Antibody Fv substitutions against prophage pi2 protein 40

The target is prophage pi2 protein 40, or possibly one domain of it. The site combines a helical stretch with neighbouring loops, mixing hydrophobic side chains with many acidic ones.

Target sequence: MEKTIIIDGKQVRLKGTAATVKKYKAQFRRDLFADMFGLGIISPITPQDGSQPTIDLANADLSKVDFEVIYDLVWLYAKTANPEIADPITWLDGFDEFPISEIIPEIMDLIQSTMGAKKK

Starting Fv: VH: QVQLVQSGAEVKKPGASVKVSCKASGYTLTDSWTNWVRQAPRQGLEWMGMIWPKHGMRRYAQKFKDRVTMTRDTSTSTVYMELSSLRSEDTAVYYCARRNKEQSPPLGLMYWGQGTLVTVSS VL: DIVMTQTPLSLSVTPGQPASISCRSSESSVYRNGNTYFYWYLHKPGQPPQLLIYLVSNRASGVPDRFSGSGSGTDFTLKISRVEAEDVGVYYCMQSLFFTVTFGGGTKVEIK

Here is the predicted structure of the unmutated complex.
């Protein structure tokens, strides 16, 4: 899945593949599922009806949530779409504003595709 | 240029509900949060919550979460805020607001509706 | 549960004199990229609120250079170098953190 979003007035190409979870572990030495469920805004249980894991913002307690995984995941999607971008910190420094509250809704379909891919 | 146009003033009795509309005009809505902010007499500005019009994702301020519902109609570029179980303390001017997402650097809440006066009285 | 405390609650200023408004936040809004999502608004009677300052210290388009913002961490200040009659209204600080927006209680500025 590939899309372009606007961050800080700049167009950013994002791409997720079947390799995204493996690439995340290779780059950050962490498990993407554990990090995303640690946010507390994504359901860890797949519903019986086969629907995708959901993001629940309406009732979430966000006071102690660490959104660090979102910065890293967006970079990984961006790096997958454009291998020429810099390392995570240098790339992030290129933005005057990096609003997590706007980015999560924009990439919700990429996250769901990465997290809720069909199993065989 | 985005303009936010709100529905007209309303008078309600305690216990009723009110539904205020906010229509974006001038061009197609860019995906961003539409916020609802109110100002009651002798109180400051108070954030009530926000809705992302494209997919209806929403976030409510804790104070209002049990009484507020935000919805949208993407075909008319309109969002709605409904406040139920009205009390006299809910008398206020209600604003919709959103940021200018397409300029760099992105700004705070740049675009505001004209405001809707809701009066709750016996 | 962020609390934004503004001081003073009201301010009566002789035209041409400076004014200073303070805002203290119970929590910092500094993110990984170093930005602080802190804003100042002016609310005049009969008008919607107007953005004055974004990201602590940047003036919004069309805002005169007599307005300046500063601060870091949890302590922020709005200064008006020379108050004019058109500056009358209620000033609000605002902090945007993740999915929550919080306004300060407001500071009423009047001309004496």
């Amino acid at each position: 899945m590939e899309k372009t979003i606007i961050i800080d007035g700049k167009q950013v190409r994002l791409k997720g593949t079947a390799a995204t979870v493996k690439k995340y572990k290779a780059q950050f030495r962490r498990d993407l599922f554990a990090d995303m469920f640690g946010l507390g805004i994504i359901s860890p249980i797949t519903p019986q009806d086969g629907s995708q894991p959901t993001i629940d913002l309406a009732n979430a307690d966000l006071s102690k949530v660490d959104f660090e995984v979102i910065y890293d995941l967006v970079w990984l999607y961006a790096k997958t779409a454009n291998p020429e971008i810099a390392d995570p910190i240098t790339w992030l420094d290129g933005f005057d504003e990096f609003p997590i509250s706007e980015i999560i809704p924009e990439i919700m379909d990429l996250i769901q595709s990465t997290m809720g891919a069909k199993k065989k | 240029q985005v303009q936010l146009v709100q529905s007209g003033a309303e008078v309600k009795k305690p216990g009723a509900s009110v539904k205020v509309s906010c229509k974006a005009s001038g061009y197609t809505l860019t995906d961003s949060w539409t916020n609802w902010v109110r100002q009651a007499p002798r109180q400051g500005l108070e954030w009530m919550g926000m809705i992302w019009p494209k997919h209806g994702m929403r976030r409510y301020a804790q104070k209002f979460k049990d009484r507020v519902t935000m919805t949208r109609d993407t075909s008319t570029s309109t969002v709605y805020m409904e406040l139920s179980s009205l009390r006299s303390e809910d008398t206020a001017v209600y604003y919709c607001a959103r940021r200018n997402k397409e300029q760099s650097p992105p700004l705070g809440l740049m675009y505001w509706g004209q405001g809707t006066l809701v009066t709750v009285s016996s | 549960d962020i609390v934004m405390t503004q001081t003073p609650l009201s301010l009566s200023v002789t035209p041409g004199q400076p004014a200073s408004i303070s805002c203290r936040s119970s929590e910092s809004s500094v993110y990984r990229n170093g930005n602080t999502y802190f804003y100042w608004y002016l609310h005049k009677p009969g008008q919607p609120p107007q953005l004055l300052i974004y990201l602590v210290s940047n003036r919004a388009s069309g805002v005169p250079d007599r307005f300046s913002g500063s601060g870091s961490g949890t302590d922020f200040t709005l200064k008006i170098s020379r108050v004019e009659a058109e500056d009358v209204g209620v000033y609000y600080c605002m902090q945007s953190l993740f999915f929550t927006v919080t306004f300060g209680g407001g500071t009423k500025v009047e001309i004496k």

All structures and binding outcomes here are computational predictions, and none comes from an assay. Numbering runs sequentially along each chain, and binder residues are labelled heavy or light.

1. Here's my read on light S96L: probably a large loss in predicted affinity. This CDR-L3 serine has no lasting contact with the target, and the leucine candidate cannot be placed reliably. The contacts don't explain the loss, though a bulkier side chain might distort the loop.

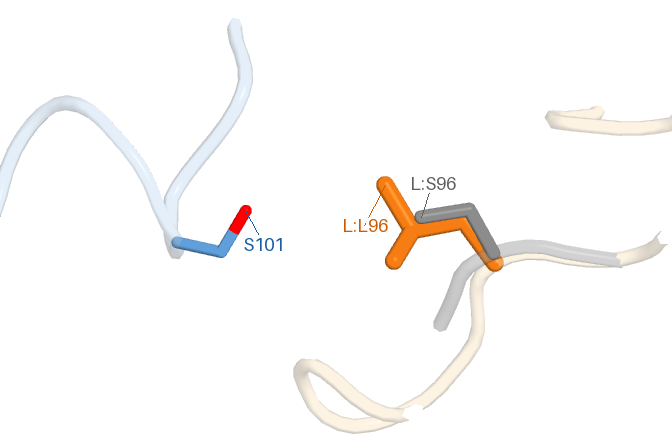
Light S96L near target S101, overlaid on the earlier pose, with the old side chain gray, the new one orange and target residues blue. In every panel, a dashed line is a polar contact in that particular model; the text counts only contacts that most of the models share.

2. With heavy D31K, predicted binding weakens. The CDR-H1 aspartate makes no consistent contact, and the lysine version has no dependable pose, so the cause is unclear. Adding positive charge against an acidic site does not automatically help.

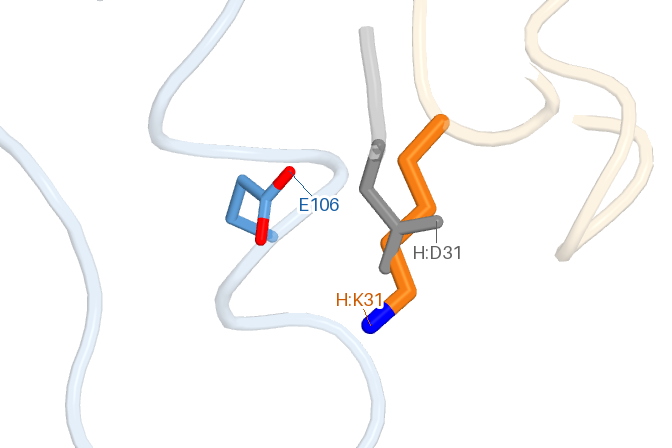
Heavy D31K with target E106.

3. Heavy S104W is likely an improvement in modelled binding. The CDR-H3 serine only grazes target D8 and G9, whereas tryptophan lies against both and reaches target E97 and P99. The broad ring plausibly bridges these loops, outweighing some packing lost elsewhere. This becomes the best design so far.

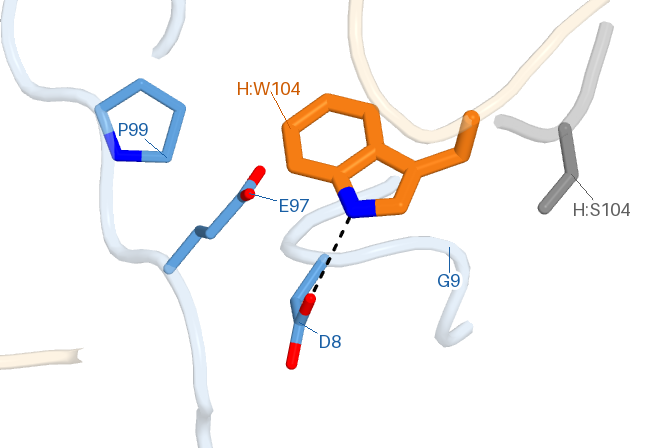
Heavy S104W with target D8, G9, E97 and P99, the old binder overlaid on the new pose.

4. My read on heavy W33L is a steep drop in predicted affinity. The CDR-H1 tryptophan rests against target L57 and P105 and hydrogen-bonds to the target S101 backbone. Leucine yields no trustworthy pose, perhaps because it offers neither the flat surface nor the indole NH donor.

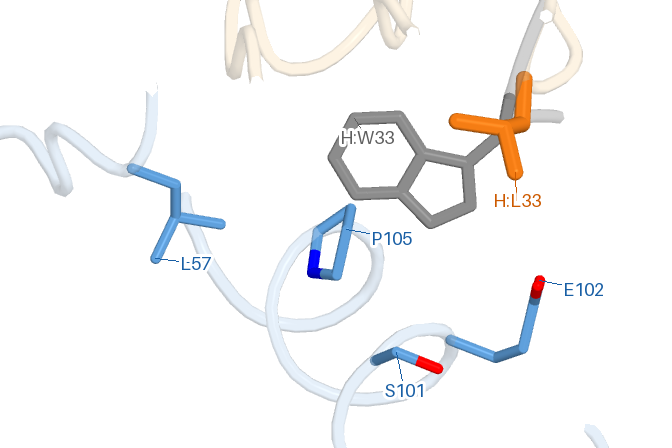
Heavy W33L overlaid on the earlier pose, with target L57, S101, E102 and P105.

5. With heavy W52L, binding is expected to weaken sharply. This CDR-H2 tryptophan covers target P105 and E106 on the helix, and the leucine candidate's placement is uncertain. Aromatic rings stack well against proline, which a smaller, branched side chain probably cannot reproduce.

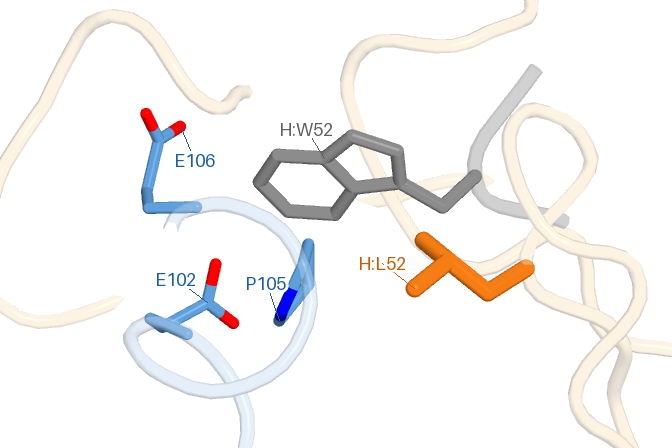
Heavy W52L with target E102, P105 and E106.

6. Heavy R59F is likely a major setback for predicted binding. The CDR-H2 arginine hydrogen-bonds to the backbone of target L57 and A60 while leaning on target L57 and L62. Phenylalanine gives no convincing pose, and I suspect its lack of side-chain donors leaves that loop unanchored.

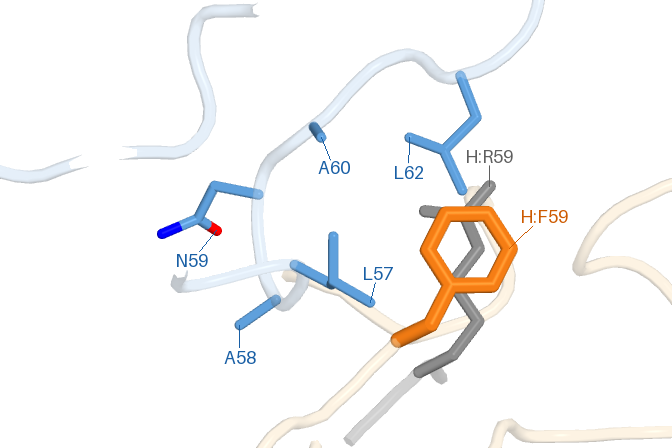
Heavy R59F with target L57, A58, N59, A60 and L62.

7. Here's my read on heavy W104N: probably a loss in computed affinity. Tryptophan spans target D8, G9, E97 and P99, but asparagine keeps only target G9. As with serine, the side chain seems too small to cover this patch.

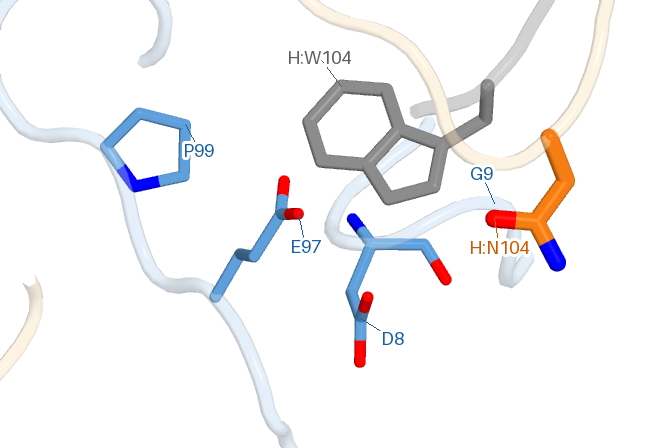
Heavy W104N with target D8, G9, E97 and P99.

8. With light F98E, predicted binding improves. The CDR-L3 phenylalanine contributes only a hydrogen bond from its backbone to target S101. Glutamate nestles against target P99, I100 and S101, hydrogen-bonding to the backbone of the latter two and to the serine side chain. A helix begins here, so the carboxylate probably caps exposed NH groups. Light R32 also gains a salt bridge to target D96. The substitution is carried forward.

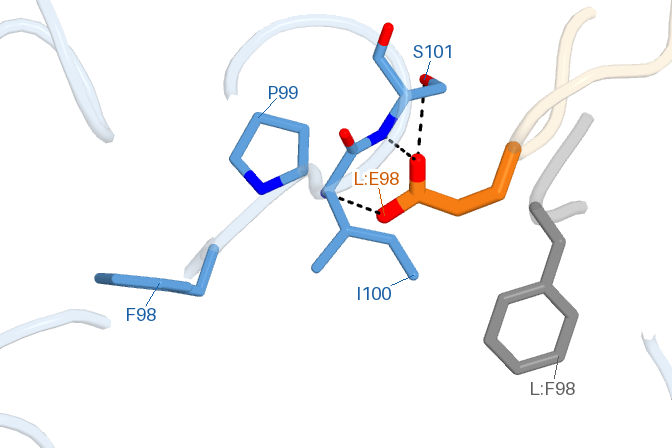
Light F98E with target F98, P99, I100 and S101.

9. Heavy R59M is likely a big step back in modelled binding. Methionine still touches target L62 but loses the hydrogen bonds to the target L57 and A60 backbone, and light R32 loses its salt bridge. Together with the phenylalanine result, this suggests that hydrophobic bulk cannot replace arginine's polar head.

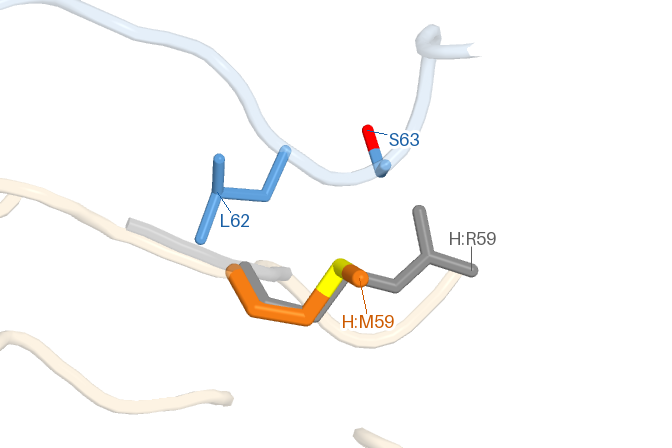
Heavy R59M with target L62 and S63, the old binder overlaid on the new pose.

10. I read light Y37R as a probable gain in predicted affinity. The CDR-L1 tyrosine touches and hydrogen-bonds to target E97, while arginine forms salt bridges with both target E97 and E102. This well-placed charge apparently outweighs a lost hydrogen bond between light N33 and target D8. It joins heavy S104W + light F98E in the best design so far.

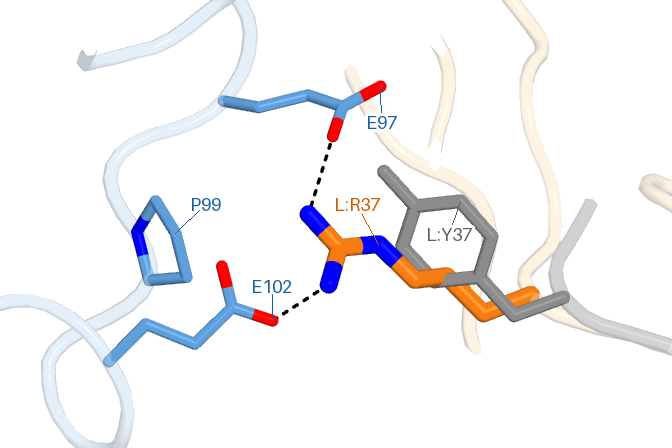
Light Y37R with target E97, P99 and E102.

11. With light F99M, modelled binding weakens. The CDR-L3 phenylalanine sits among target L57, L62, F67, I100 and S101. Methionine picks up target P105 but lets go of target F67 and I100, and heavy R99 swaps its salt bridge from target E102 to E106. A flexible chain seems to fill this hydrophobic patch less well than a ring.

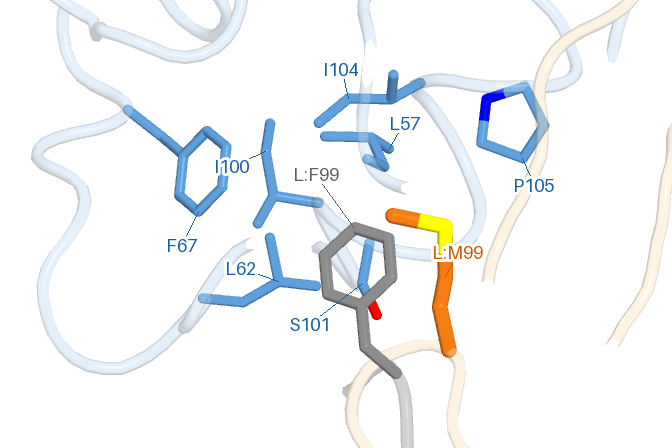
Light F99M with target L57, L62, F67, I100, S101, I104 and P105.

12. Light F99Y is likely a severe setback for predicted affinity. Tyrosine keeps most of phenylalanine's neighbours but loses target F67, and the salt bridge from light R32 to target D96 disappears. My inference is that the hydroxyl is costly to accommodate among nonpolar side chains.

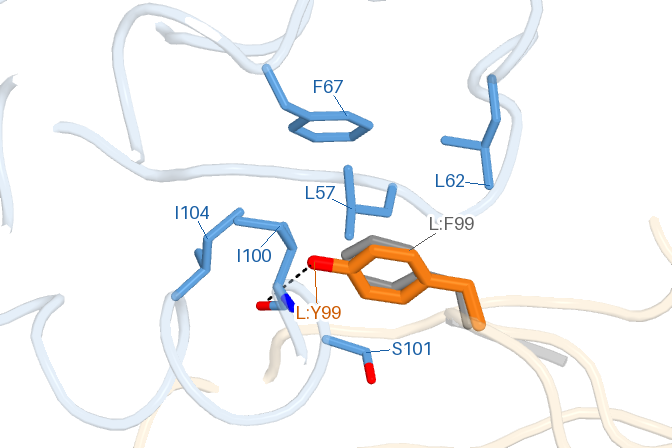
Light F99Y with target L57, L62, F67, I100, S101 and I104.

13. Here's my read on heavy R58V: probably a large fall in computed affinity. This CDR-H2 arginine lies against target A58 and pairs with it backbone to backbone. Valine makes no lasting contact, and heavy R59 and heavy Y60 lose hydrogen bonds to the same loop. Since valine has the same backbone groups, the side chain may act by changing the local geometry.

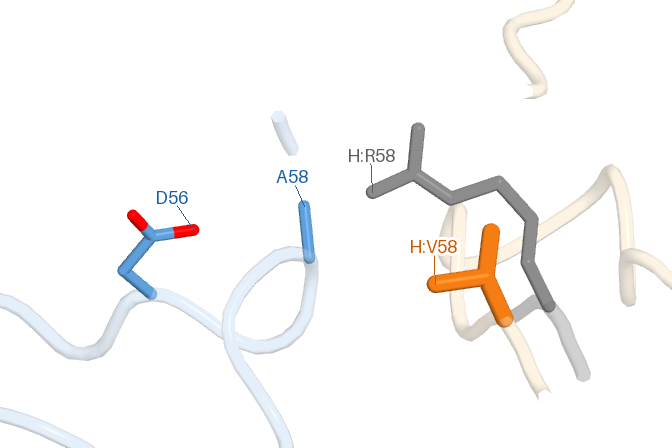
Heavy R58V with target D56 and A58.

14. With heavy W104Y, predicted binding holds steady. Tyrosine retains target D8 and G9 and trades target E97 for I6, while heavy Q103 gains hydrogen bonds to target I6 and E106. Either large aromatic appears adequate, and tryptophan stays.

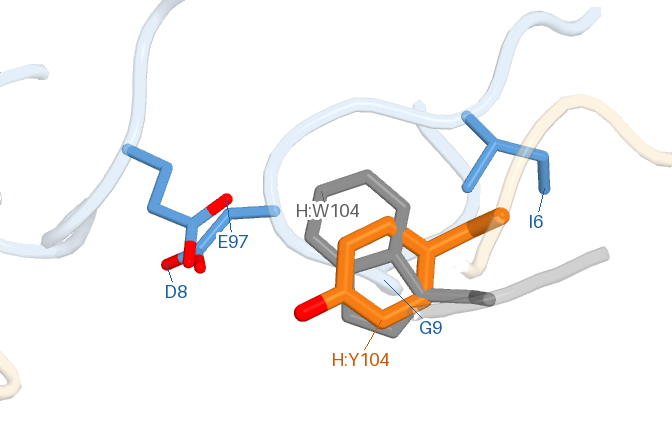
Heavy W104Y with target I6, D8, G9 and E97.

15. Heavy R58W is likely a major setback in modelled affinity. In place of arginine's pairing with target A58, tryptophan contacts target N59, A60 and D61 and pairs with the target A60 backbone. Heavy R59 loses its hydrogen bond to target L57. As with valine, the loop's original alignment seems disrupted, and the new contacts do not compensate.

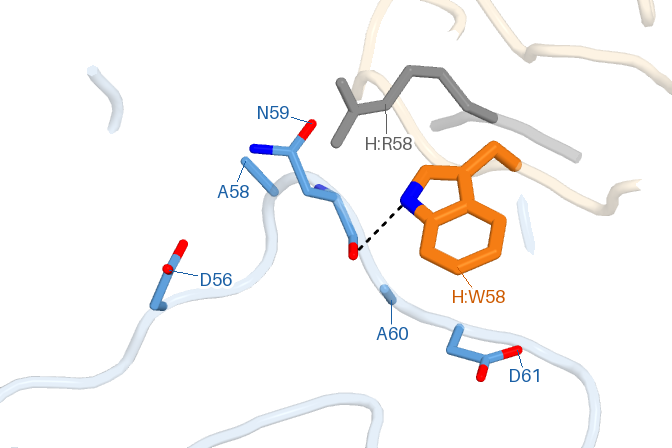
Heavy R58W with target D56, A58, N59, A60 and D61.

16. My read on light N33Y is probably no real difference in predicted affinity. In CDR-L1, tyrosine keeps asparagine's contact with target D96 but drops its hydrogen bond to target E97. Light N35 gains contacts with that glutamate, possibly offsetting this and losses at light Y31 and light R32. Asparagine is retained.

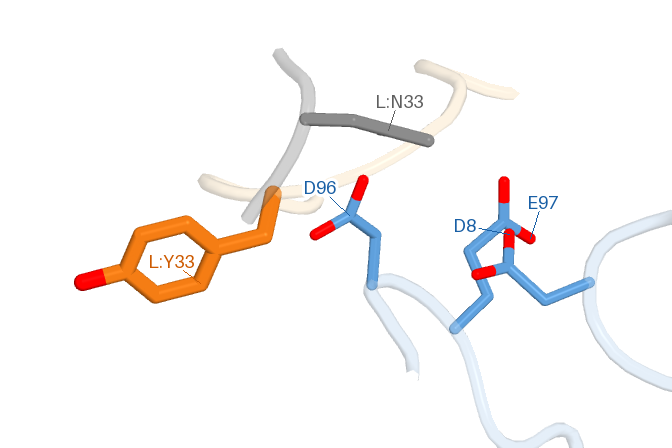
Light N33Y with target D8, D96 and E97.

17. With light N33A, binding is expected to stay level. Alanine also touches target D96 without bonding to target E97, and light N35 again gains contacts there, although light R32 loses its salt bridge. The loop appears able to adjust to small or large side chains here. The substitution is not carried forward.

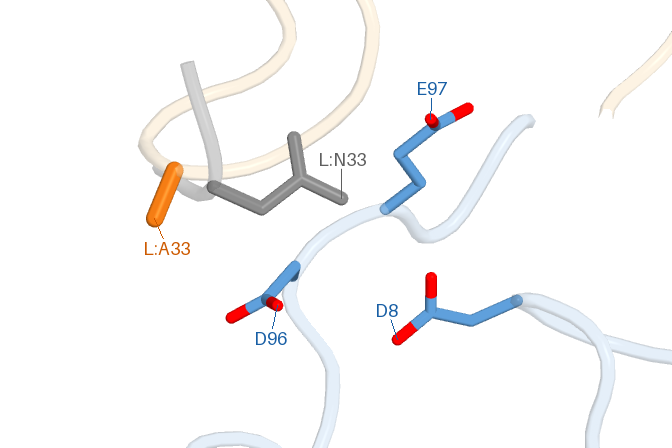
Light N33A with target D8, D96 and E97.

The best design overall is heavy S104W + light F98E + light Y37R. It is predicted to bind far better than the start, with a confidently modelled interface.

Final Fv: VH: QVQLVQSGAEVKKPGASVKVSCKASGYTLTDSWTNWVRQAPRQGLEWMGMIWPKHGMRRYAQKFKDRVTMTRDTSTSTVYMELSSLRSEDTAVYYCARRNKEQWPPLGLMYWGQGTLVTVSS VL: DIVMTQTPLSLSVTPGQPASISCRSSESSVYRNGNTRFYWYLHKPGQPPQLLIYLVSNRASGVPDRFSGSGSGTDFTLKISRVEAEDVGVYYCMQSLEFTVTFGGGTKVEIK

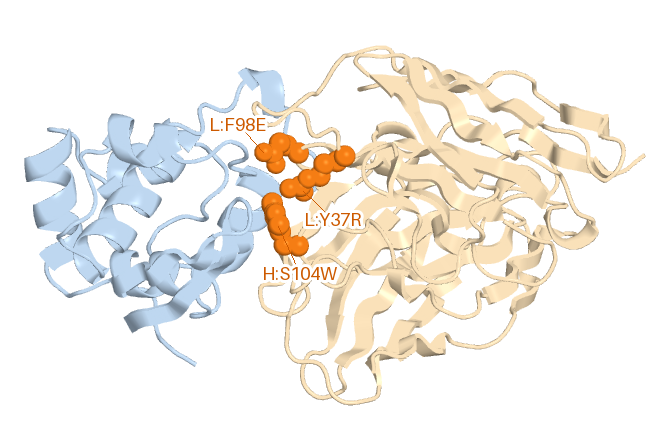
The final complex, with the target pale blue, the binder pale orange and side chains that differ from the start as orange spheres.

For this target, the predictions favor aromatic packing combined with precisely placed polar groups. Tryptophans at heavy 33 and heavy 52 cover the helix around target P105, phenylalanine at light 99 fills the hydrophobic patch, and tryptophan or tyrosine at heavy 104 covers target D8 and G9. Arginines at heavy 58 and heavy 59 hold the backbone of the target L57 to A60 loop. Glutamate at light 98 suits the start of the helix, while arginine at light 37 reaches target E97 and E102. Light 33 is permissive.

The predictions argue against leucine at heavy 33, heavy 52 or light 96, small polar residues at heavy 104, methionine or especially tyrosine at light 99, and hydrophobic replacements at heavy 58 or heavy 59. They also disfavor lysine at heavy 31: even on this acidic surface, charge seems to pay only where it has a specific partner.